# Substitutions in a nanobody against a Paenibacillus DUF3024 domain-containing protein

The target is a DUF3024 domain-containing protein from Paenibacillus.

Target sequence: MDDFTKKRIQKIMDHYTENAVPEHVKSQMKISYKIRGNHVTLIEERQAFQSDKWVQLPVAQFRMDEKVWKVYWQDSKGKWYYIDDIDPNEDFETQLKIVDEGHNGMFWG

Starting nanobody (VHH), numbered sequentially: EVQLVESGGGVVQPGGSLRLSCVASRIILSIKFLAWYRQTPGNQRDWLATINNSGRTFYADSVKGRFTVSRDNAKNTVYLQMNSLRPEDTALYYCRDELSEYWGQGTLVTVSS

Folding the sequences together gives this model.
Amino acid sequence: MDDFTKKRIQKIMDHYTENAVPEHVKSQMKISYKIRGNHVTLIEERQAFQSDKWVQLPVAQFRMDEKVWKVYWQDSKGKWYYIDDIDPNEDFETQLKIVDEGHNGMFWG
Amino acid sequence: EVQLVESGGGVVQPGGSLRLSCVASRIILSIKFLAWYRQTPGNQRDWLATINNSGRTFYADSVKGRFTVSRDNAKNTVYLQMNSLRPEDTALYYCRDELSEYWGQGTLVTVSS
């Protein structure tokens, strides 16, 4: 993606991840993201049960394809699949909101 | 937009148990982090426990092992099970959407002999 688009996505994701988790929860859970090429990956990080070890759990991946954003989910084997019932959309924030709201329990579980 | 109503408070003896309820006016799954707080006169509200919409729970050290938060999405209800109650647990108890500024009226718990 071009530099202007990348900077806009970074601003959106910085704000989202900073405000996604209440303060008293932050010691045990964080929301983060990674940008690689045209892919934006939303990540949940949390402490393992009764451990100081942190694990990273990919939640969703947003892929830009011909000016539209497509939403992917990851199965238990680490493979990414396109989500057919989420229409591609040129507005990244619309796609982020769908994932944030859980899409019938598909995310955050 | 989602309003929460606390109930189940009352008088209980030390060592006793009590279960509080928090009923949502709409689908509780839209509340990503729901928390229980308590307040004694003259003090700030203290965080006790949080449950997220996937069922993961978080506790303040002061209540860990004695209090359990749970949710029943079909009933749009979150519970706080309080065991081994002590006089210092006497307070007004609130449930709250952590990402909202709304505070309800709360439900009073009194632990006394």

All structures and changes in binding described here are computational predictions, not experimental observations.

## Round 1: N53Y and S54D

In the binder's CDR2, N53 has no steady contact, and S54 hydrogen-bonds to the backbone of target W108. With N53Y and S54D, predicted binding is much stronger, and the variant becomes the incumbent, the design on which further substitutions are made. Y53 packs against target M29 and W108 and hydrogen-bonds to target E44. These gains plausibly outweigh placing the acidic D54 near that same glutamate.

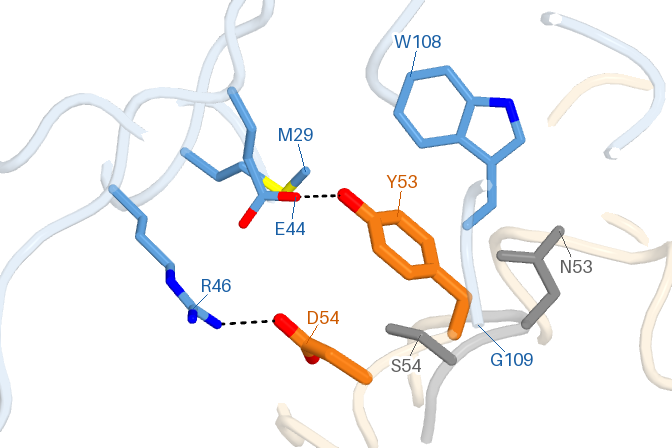
N53Y and S54D near target M29, E44 and W108, with old side chains gray, new ones orange and target residues blue. These views use one predicted model apiece and draw its polar contacts as dashes; only those that persist from model to model count as bonds in the text.

## Round 2: R56N and F58D

R56N replaces a CDR2 arginine lying against target R46 despite their like charges, and F58D replaces a ring resting on target V25 and Q28. The pair ranks far worse and is discarded. No reliable pose emerges, but exchanging a ring for a carboxylate beside a valine probably sacrifices nonpolar packing.

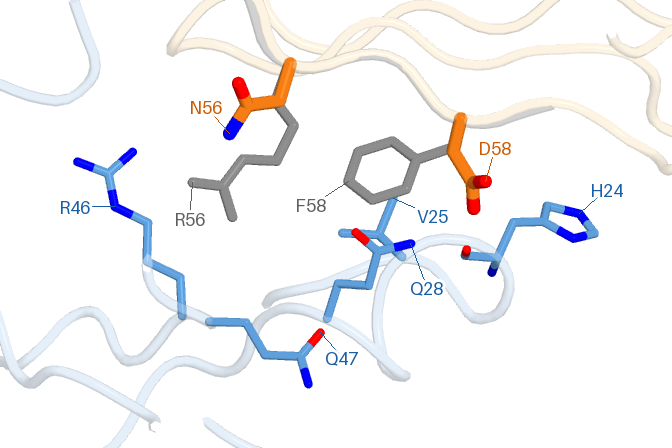
R56N and F58D overlaid on the earlier pose, near target V25, Q28 and R46.

## Round 3: K32F and Y53L

K32F removes a CDR1 lysine that forms a salt bridge with target D100 and touches target W108. Y53L removes the tyrosine contacting target M29, E44 and W108. The calculation strongly disfavors the variant. Its placement is uncertain, though neither new side chain could supply the polar interaction of its predecessor.

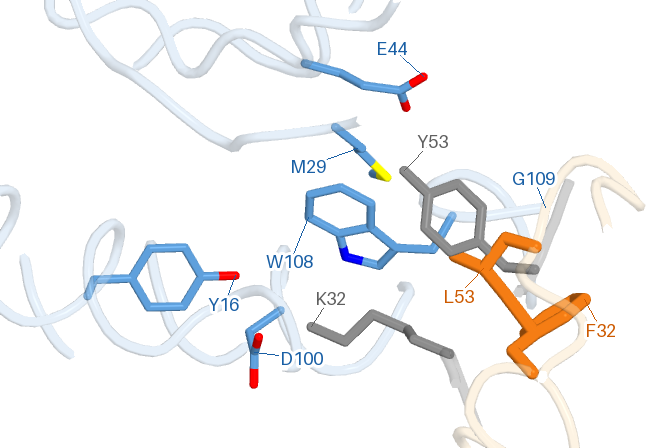
K32F and Y53L overlaid on the earlier pose, near target E44, D100 and W108.

## Round 4: F33M and Y53I

F33M changes the CDR1 ring that covers target V21, P22, V25 and M29, while Y53I changes the tyrosine bonded to target E44. The result is far inferior by the score, so the incumbent stays. There is no dependable pose to inspect; these surfaces may need ring shape as well as hydrophobicity.

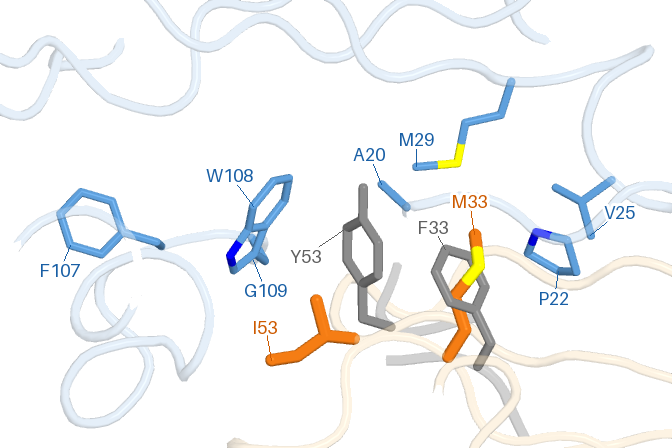
F33M and Y53I with target P22, V25, M29 and W108.

## Round 5: S30N, D54R and F58Y

Binder S30, in CDR1, lacks a steady partner, D54 sits near target E44, and F58 rests on target V25 and Q28. Together, S30N, D54R and F58Y rank better and are carried forward. R54 forms a salt bridge with target E44, although it also approaches the positive target R46. Y58 keeps the same packing partners, and N30 only grazes target E101 and G105. Turning repulsion into attraction at position 54 is a plausible contribution, but the three effects are not separated.

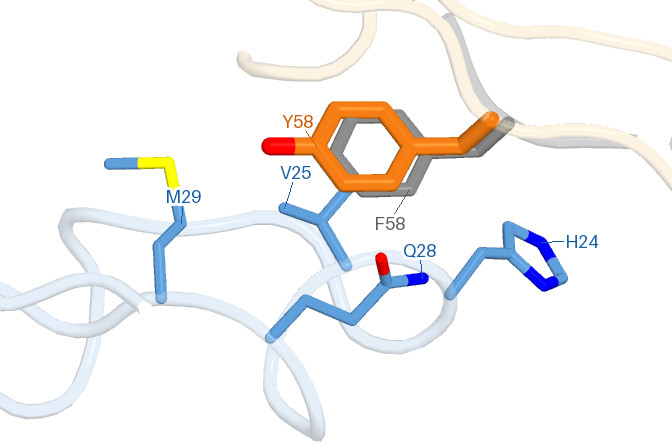
F58Y beside target H24, V25, Q28 and M29.

## Round 6: Y53H and L99F

Y53H alters the ring set against target M29, E44 and W108, and L99F enlarges a CDR3 residue touching target A20 and P22. Predicted binding is much weaker than the incumbent's. H53 hydrogen-bonds to target E44 and the W108 backbone but no longer packs against M29 or E44. F99 adds target V21, and binder N30 and R54 also gain contacts. The lost packing may matter more than these additions, though the contacts do not readily explain so large a drop.

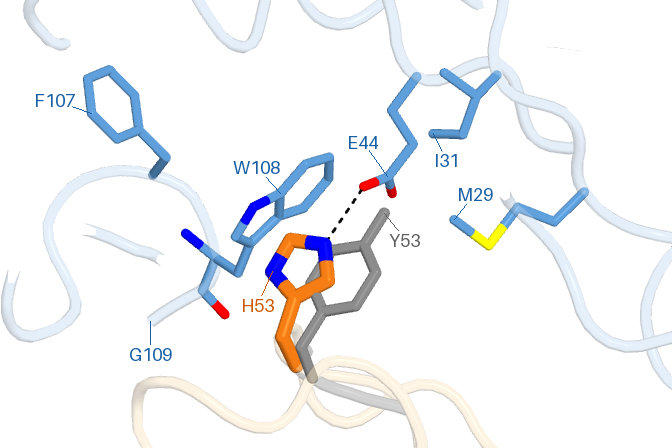
Y53H beside target M29, E44 and W108.

## Round 7: F33M and Y53I

F33M and Y53I recur on the updated incumbent, removing the rings that meet target V21, P22, V25 and M29, and target M29, E44 and W108, respectively. The variant ranks far worse. It again lacks a trustworthy pose, suggesting that the substitutions from round 5 cannot compensate for losing both aromatics.

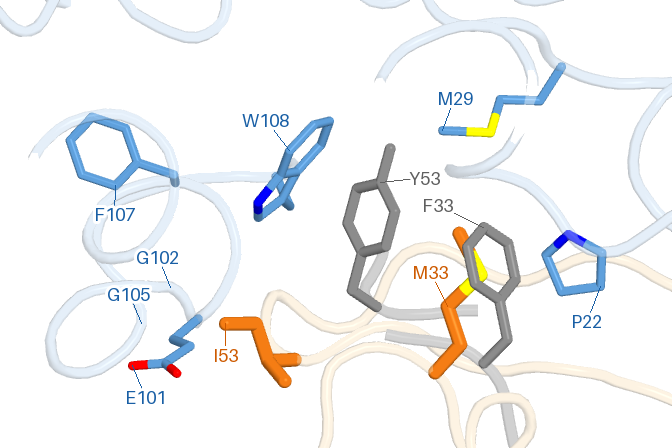
F33M and Y53I with target P22, M29, F107 and W108.

## Round 8: Y53N and Y58F

Y53N and Y58F restore two starting residues, replacing the tyrosine bonded to target E44 and the one lying on target V25 and Q28. This reversal is strongly disfavored by the calculation. N53 retains only target W108, whereas F58 keeps its partners and adds target M29. Elsewhere, binder R54 gains target W108 and binder L99 loses target A20. Reduced coverage at position 53 seems the likeliest cause.

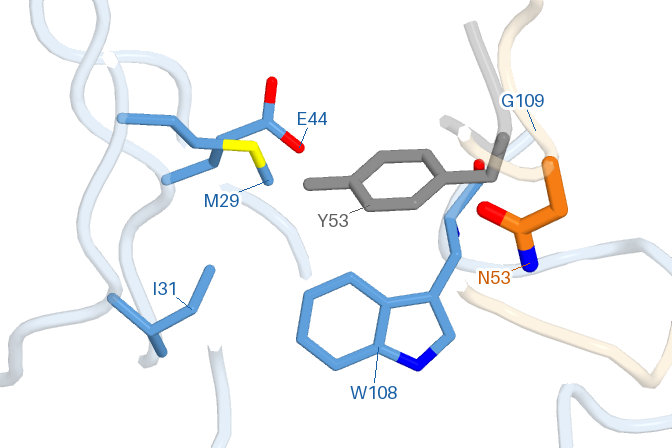
Y53N beside target M29, E44 and W108.

## Round 9: R54Y and Y58K

R54Y replaces the salt-bridge partner of target E44, and Y58K replaces the ring over target V25 and Q28. By the score, the variant is far inferior to the incumbent. It cannot be placed with confidence; losing both an ion pair and aromatic packing is a reasonable explanation.

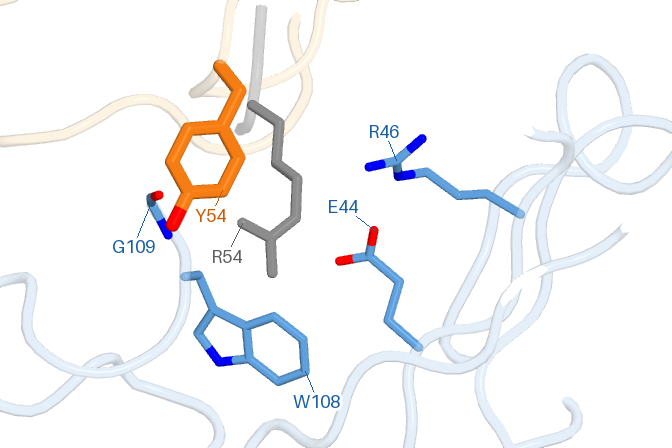
R54Y overlaid on the earlier pose, near target E44, R46 and W108.

## Round 10: F33W and Y53S

F33W enlarges the ring on target V21, P22, V25 and M29, while Y53S shrinks the residue on target M29, E44 and W108. Predicted binding weakens greatly. The pose shifts, with W33 hydrogen-bonding to the target A20 backbone but packing only against P22 and V25. S53 has no steady partner, and binder K32 and R54 lose contacts too, so the disruption appears to spread beyond the substituted sites.

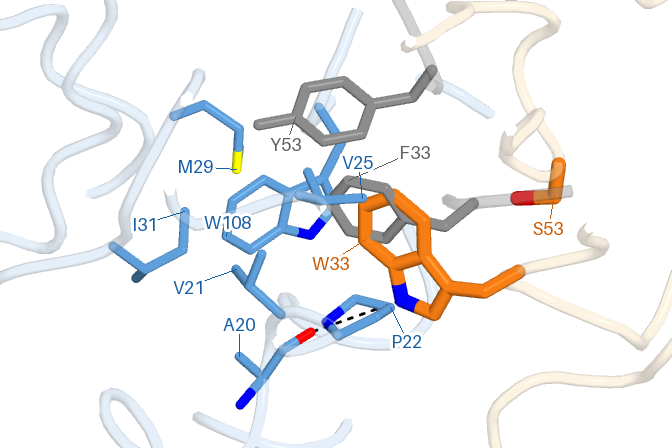
F33W and Y53S near target A20, P22, V25 and W108.

## Round 11: N30L and F33L

N30L changes a residue that just brushes target E101 and G105, and F33L changes the ring on the target's nonpolar patch around V25. The design ranks far worse and is dropped. L30 remains peripheral, while L33 fails to reach target V25. Binder Y53, R54 and L99 each lose some packing, although R54, Y58 and E98 make new contacts. Leucine may fill the patch too poorly to keep its neighbors seated.

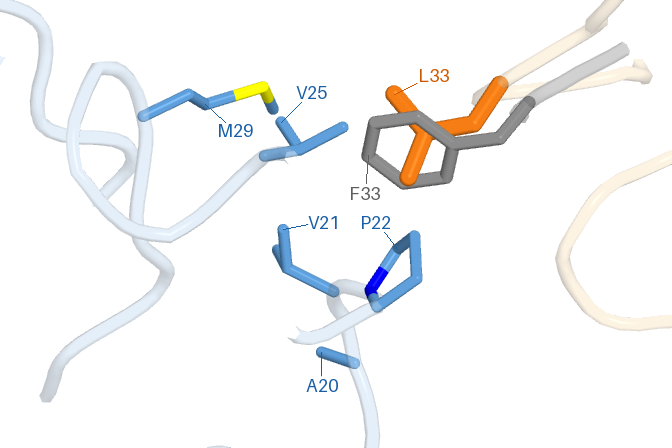
F33L beside target V21, P22, V25 and M29.

## Round 12: R56L and E101K

Binder R56 lies near target R46 and hydrogen-bonds to the target Q47 backbone; the binder's own E101, in CDR3, has no steady contact. R56L with E101K is favored by the calculation and becomes the incumbent. L56 packs against target R46, K101 has no steady partner either, and binder L99 loses target P22. Leucine plausibly relieves repulsion between the arginines, although a longer-range charge effect of K101 cannot be excluded.

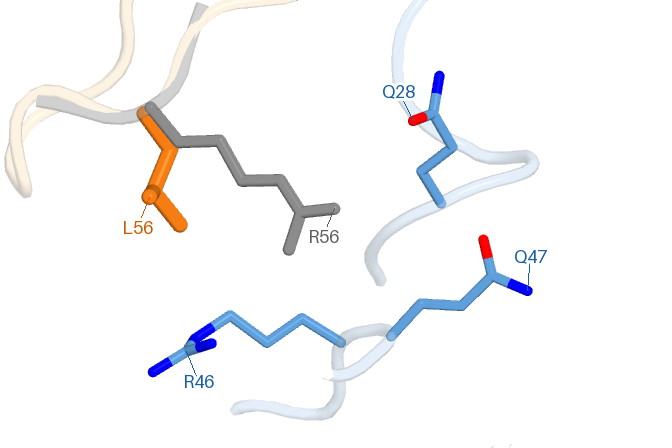
R56L beside target Q28, R46 and Q47.

## Round 13: Y53F, R54L and Y58H

Y53F and R54L remove the hydroxyl and the positive charge that engage target E44, while Y58H alters the ring on target V25 and Q28. Much weaker binding is predicted. No convincing pose is found, but leaving the target glutamate without either polar partner is probably costly.

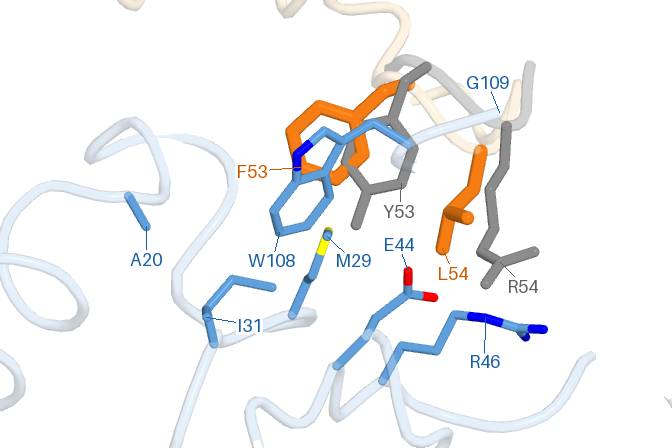
Y53F and R54L overlaid on the earlier pose, near target M29, E44 and W108.

## Round 14: F33W, Y53F and R54Y

F33W changes the ring on target V21, P22, V25 and M29, and Y53F and R54Y change both partners of target E44. The combination is far inferior by the score. W33 keeps its patch and bonds to the target A20 backbone, and F53 still meets target M29 and W108. Target E44, however, is left with a hydrogen bond from Y54, which may be a poor replacement for the salt bridge and the Y53 hydroxyl.

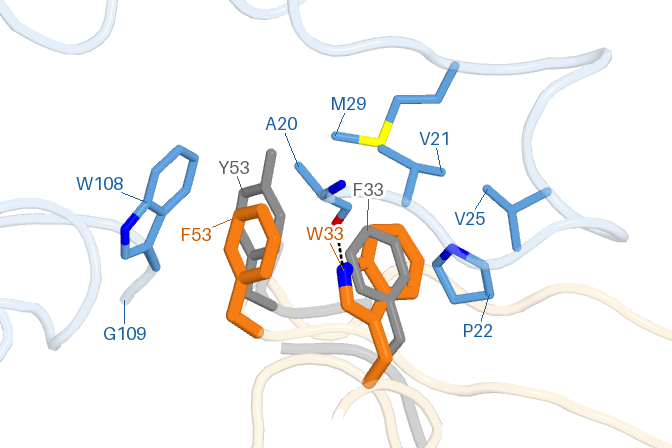
F33W and Y53F near target A20, V25, M29 and W108.

## Round 15: Y53W, R54S and L99D

Binder Y53 contacts target M29, E44 and W108, R54 pairs with target E44, and L99 touches target A20. With Y53W, R54S and L99D, the design ranks worse, and the incumbent is retained. W53 preserves the packing but not the hydrogen bond, S54 and D99 make no steady contacts, and binder N30 gains a bond to the target G105 backbone. Preserved aromatic packing may explain why the decline is milder than in round 14.

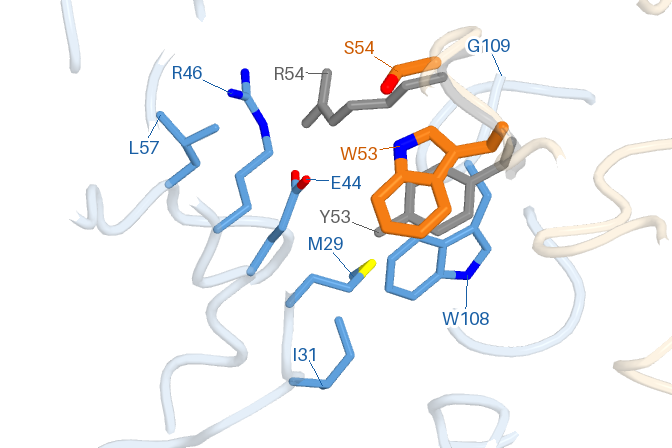
Y53W and R54S near target M29, E44, R46 and W108.

## Round 16: F33Y, T50P and L56V

F33Y adds a hydroxyl to the ring on the target's nonpolar patch, T50P replaces a CDR2 residue touching target V25, and L56V shortens the side chain against target R46. The calculation disfavors this set by a wide margin. The pose is unresolved; a buried hydroxyl, backbone distortion by proline or the shorter reach of valine could each contribute.

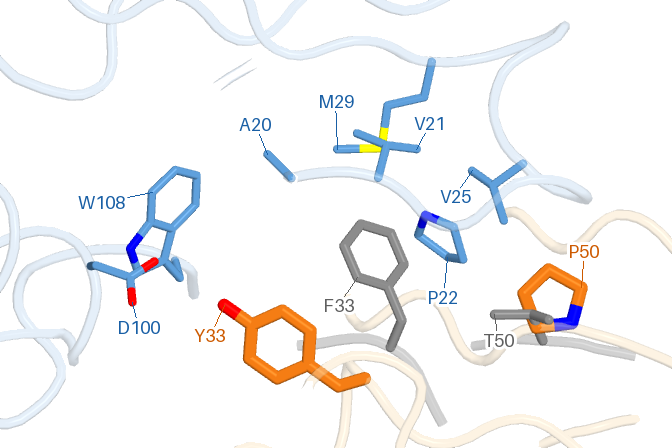
F33Y and T50P overlaid on the earlier pose, near target V21, P22, V25 and M29.

## Retained substitutions: S30N, N53Y, S54R, R56L, F58Y and E101K

The best design is the incumbent from round 12, which builds on rounds 1 and 5. It ranks far better than the starting nanobody, and its interface is predicted with confidence.

Final sequence: EVQLVESGGGVVQPGGSLRLSCVASRIILNIKFLAWYRQTPGNQRDWLATINYRGLTYYADSVKGRFTVSRDNAKNTVYLQMNSLRPEDTALYYCRDELSKYWGQGTLVTVSS

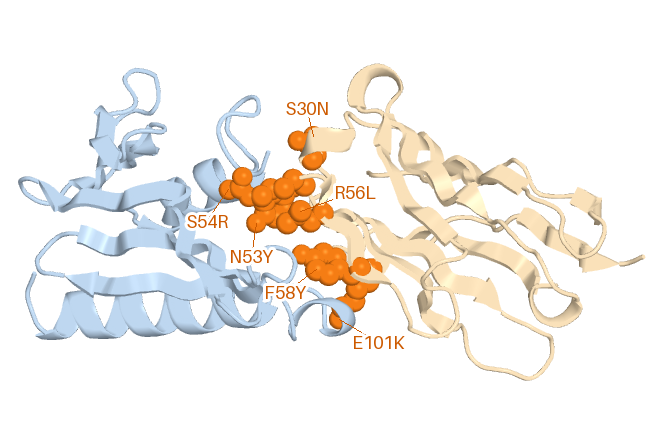
The final complex, with the target pale blue, the binder pale orange and side chains that differ from the start as orange spheres.

The predictions favor two aromatic anchors on the binder: phenylalanine at 33, over target V21, P22, V25 and M29, and tyrosine at 53, which packs against target M29 and W108 while hydrogen-bonding to E44. Around them, they favor positive side chains at 32 and 54 for target D100 and E44, leucine at 56 against target R46, and an aromatic ring at 58 on target V25 and Q28. Binder W47, T50, E98 and L99 add packing against target H24, V25, P22 and A20, respectively.

Disfavored designs replace either anchor, even with a similar residue, strip target E44 of its polar partners, or put a charge at binder position 58. Because every round combines substitutions, these preferences for individual positions remain inferences.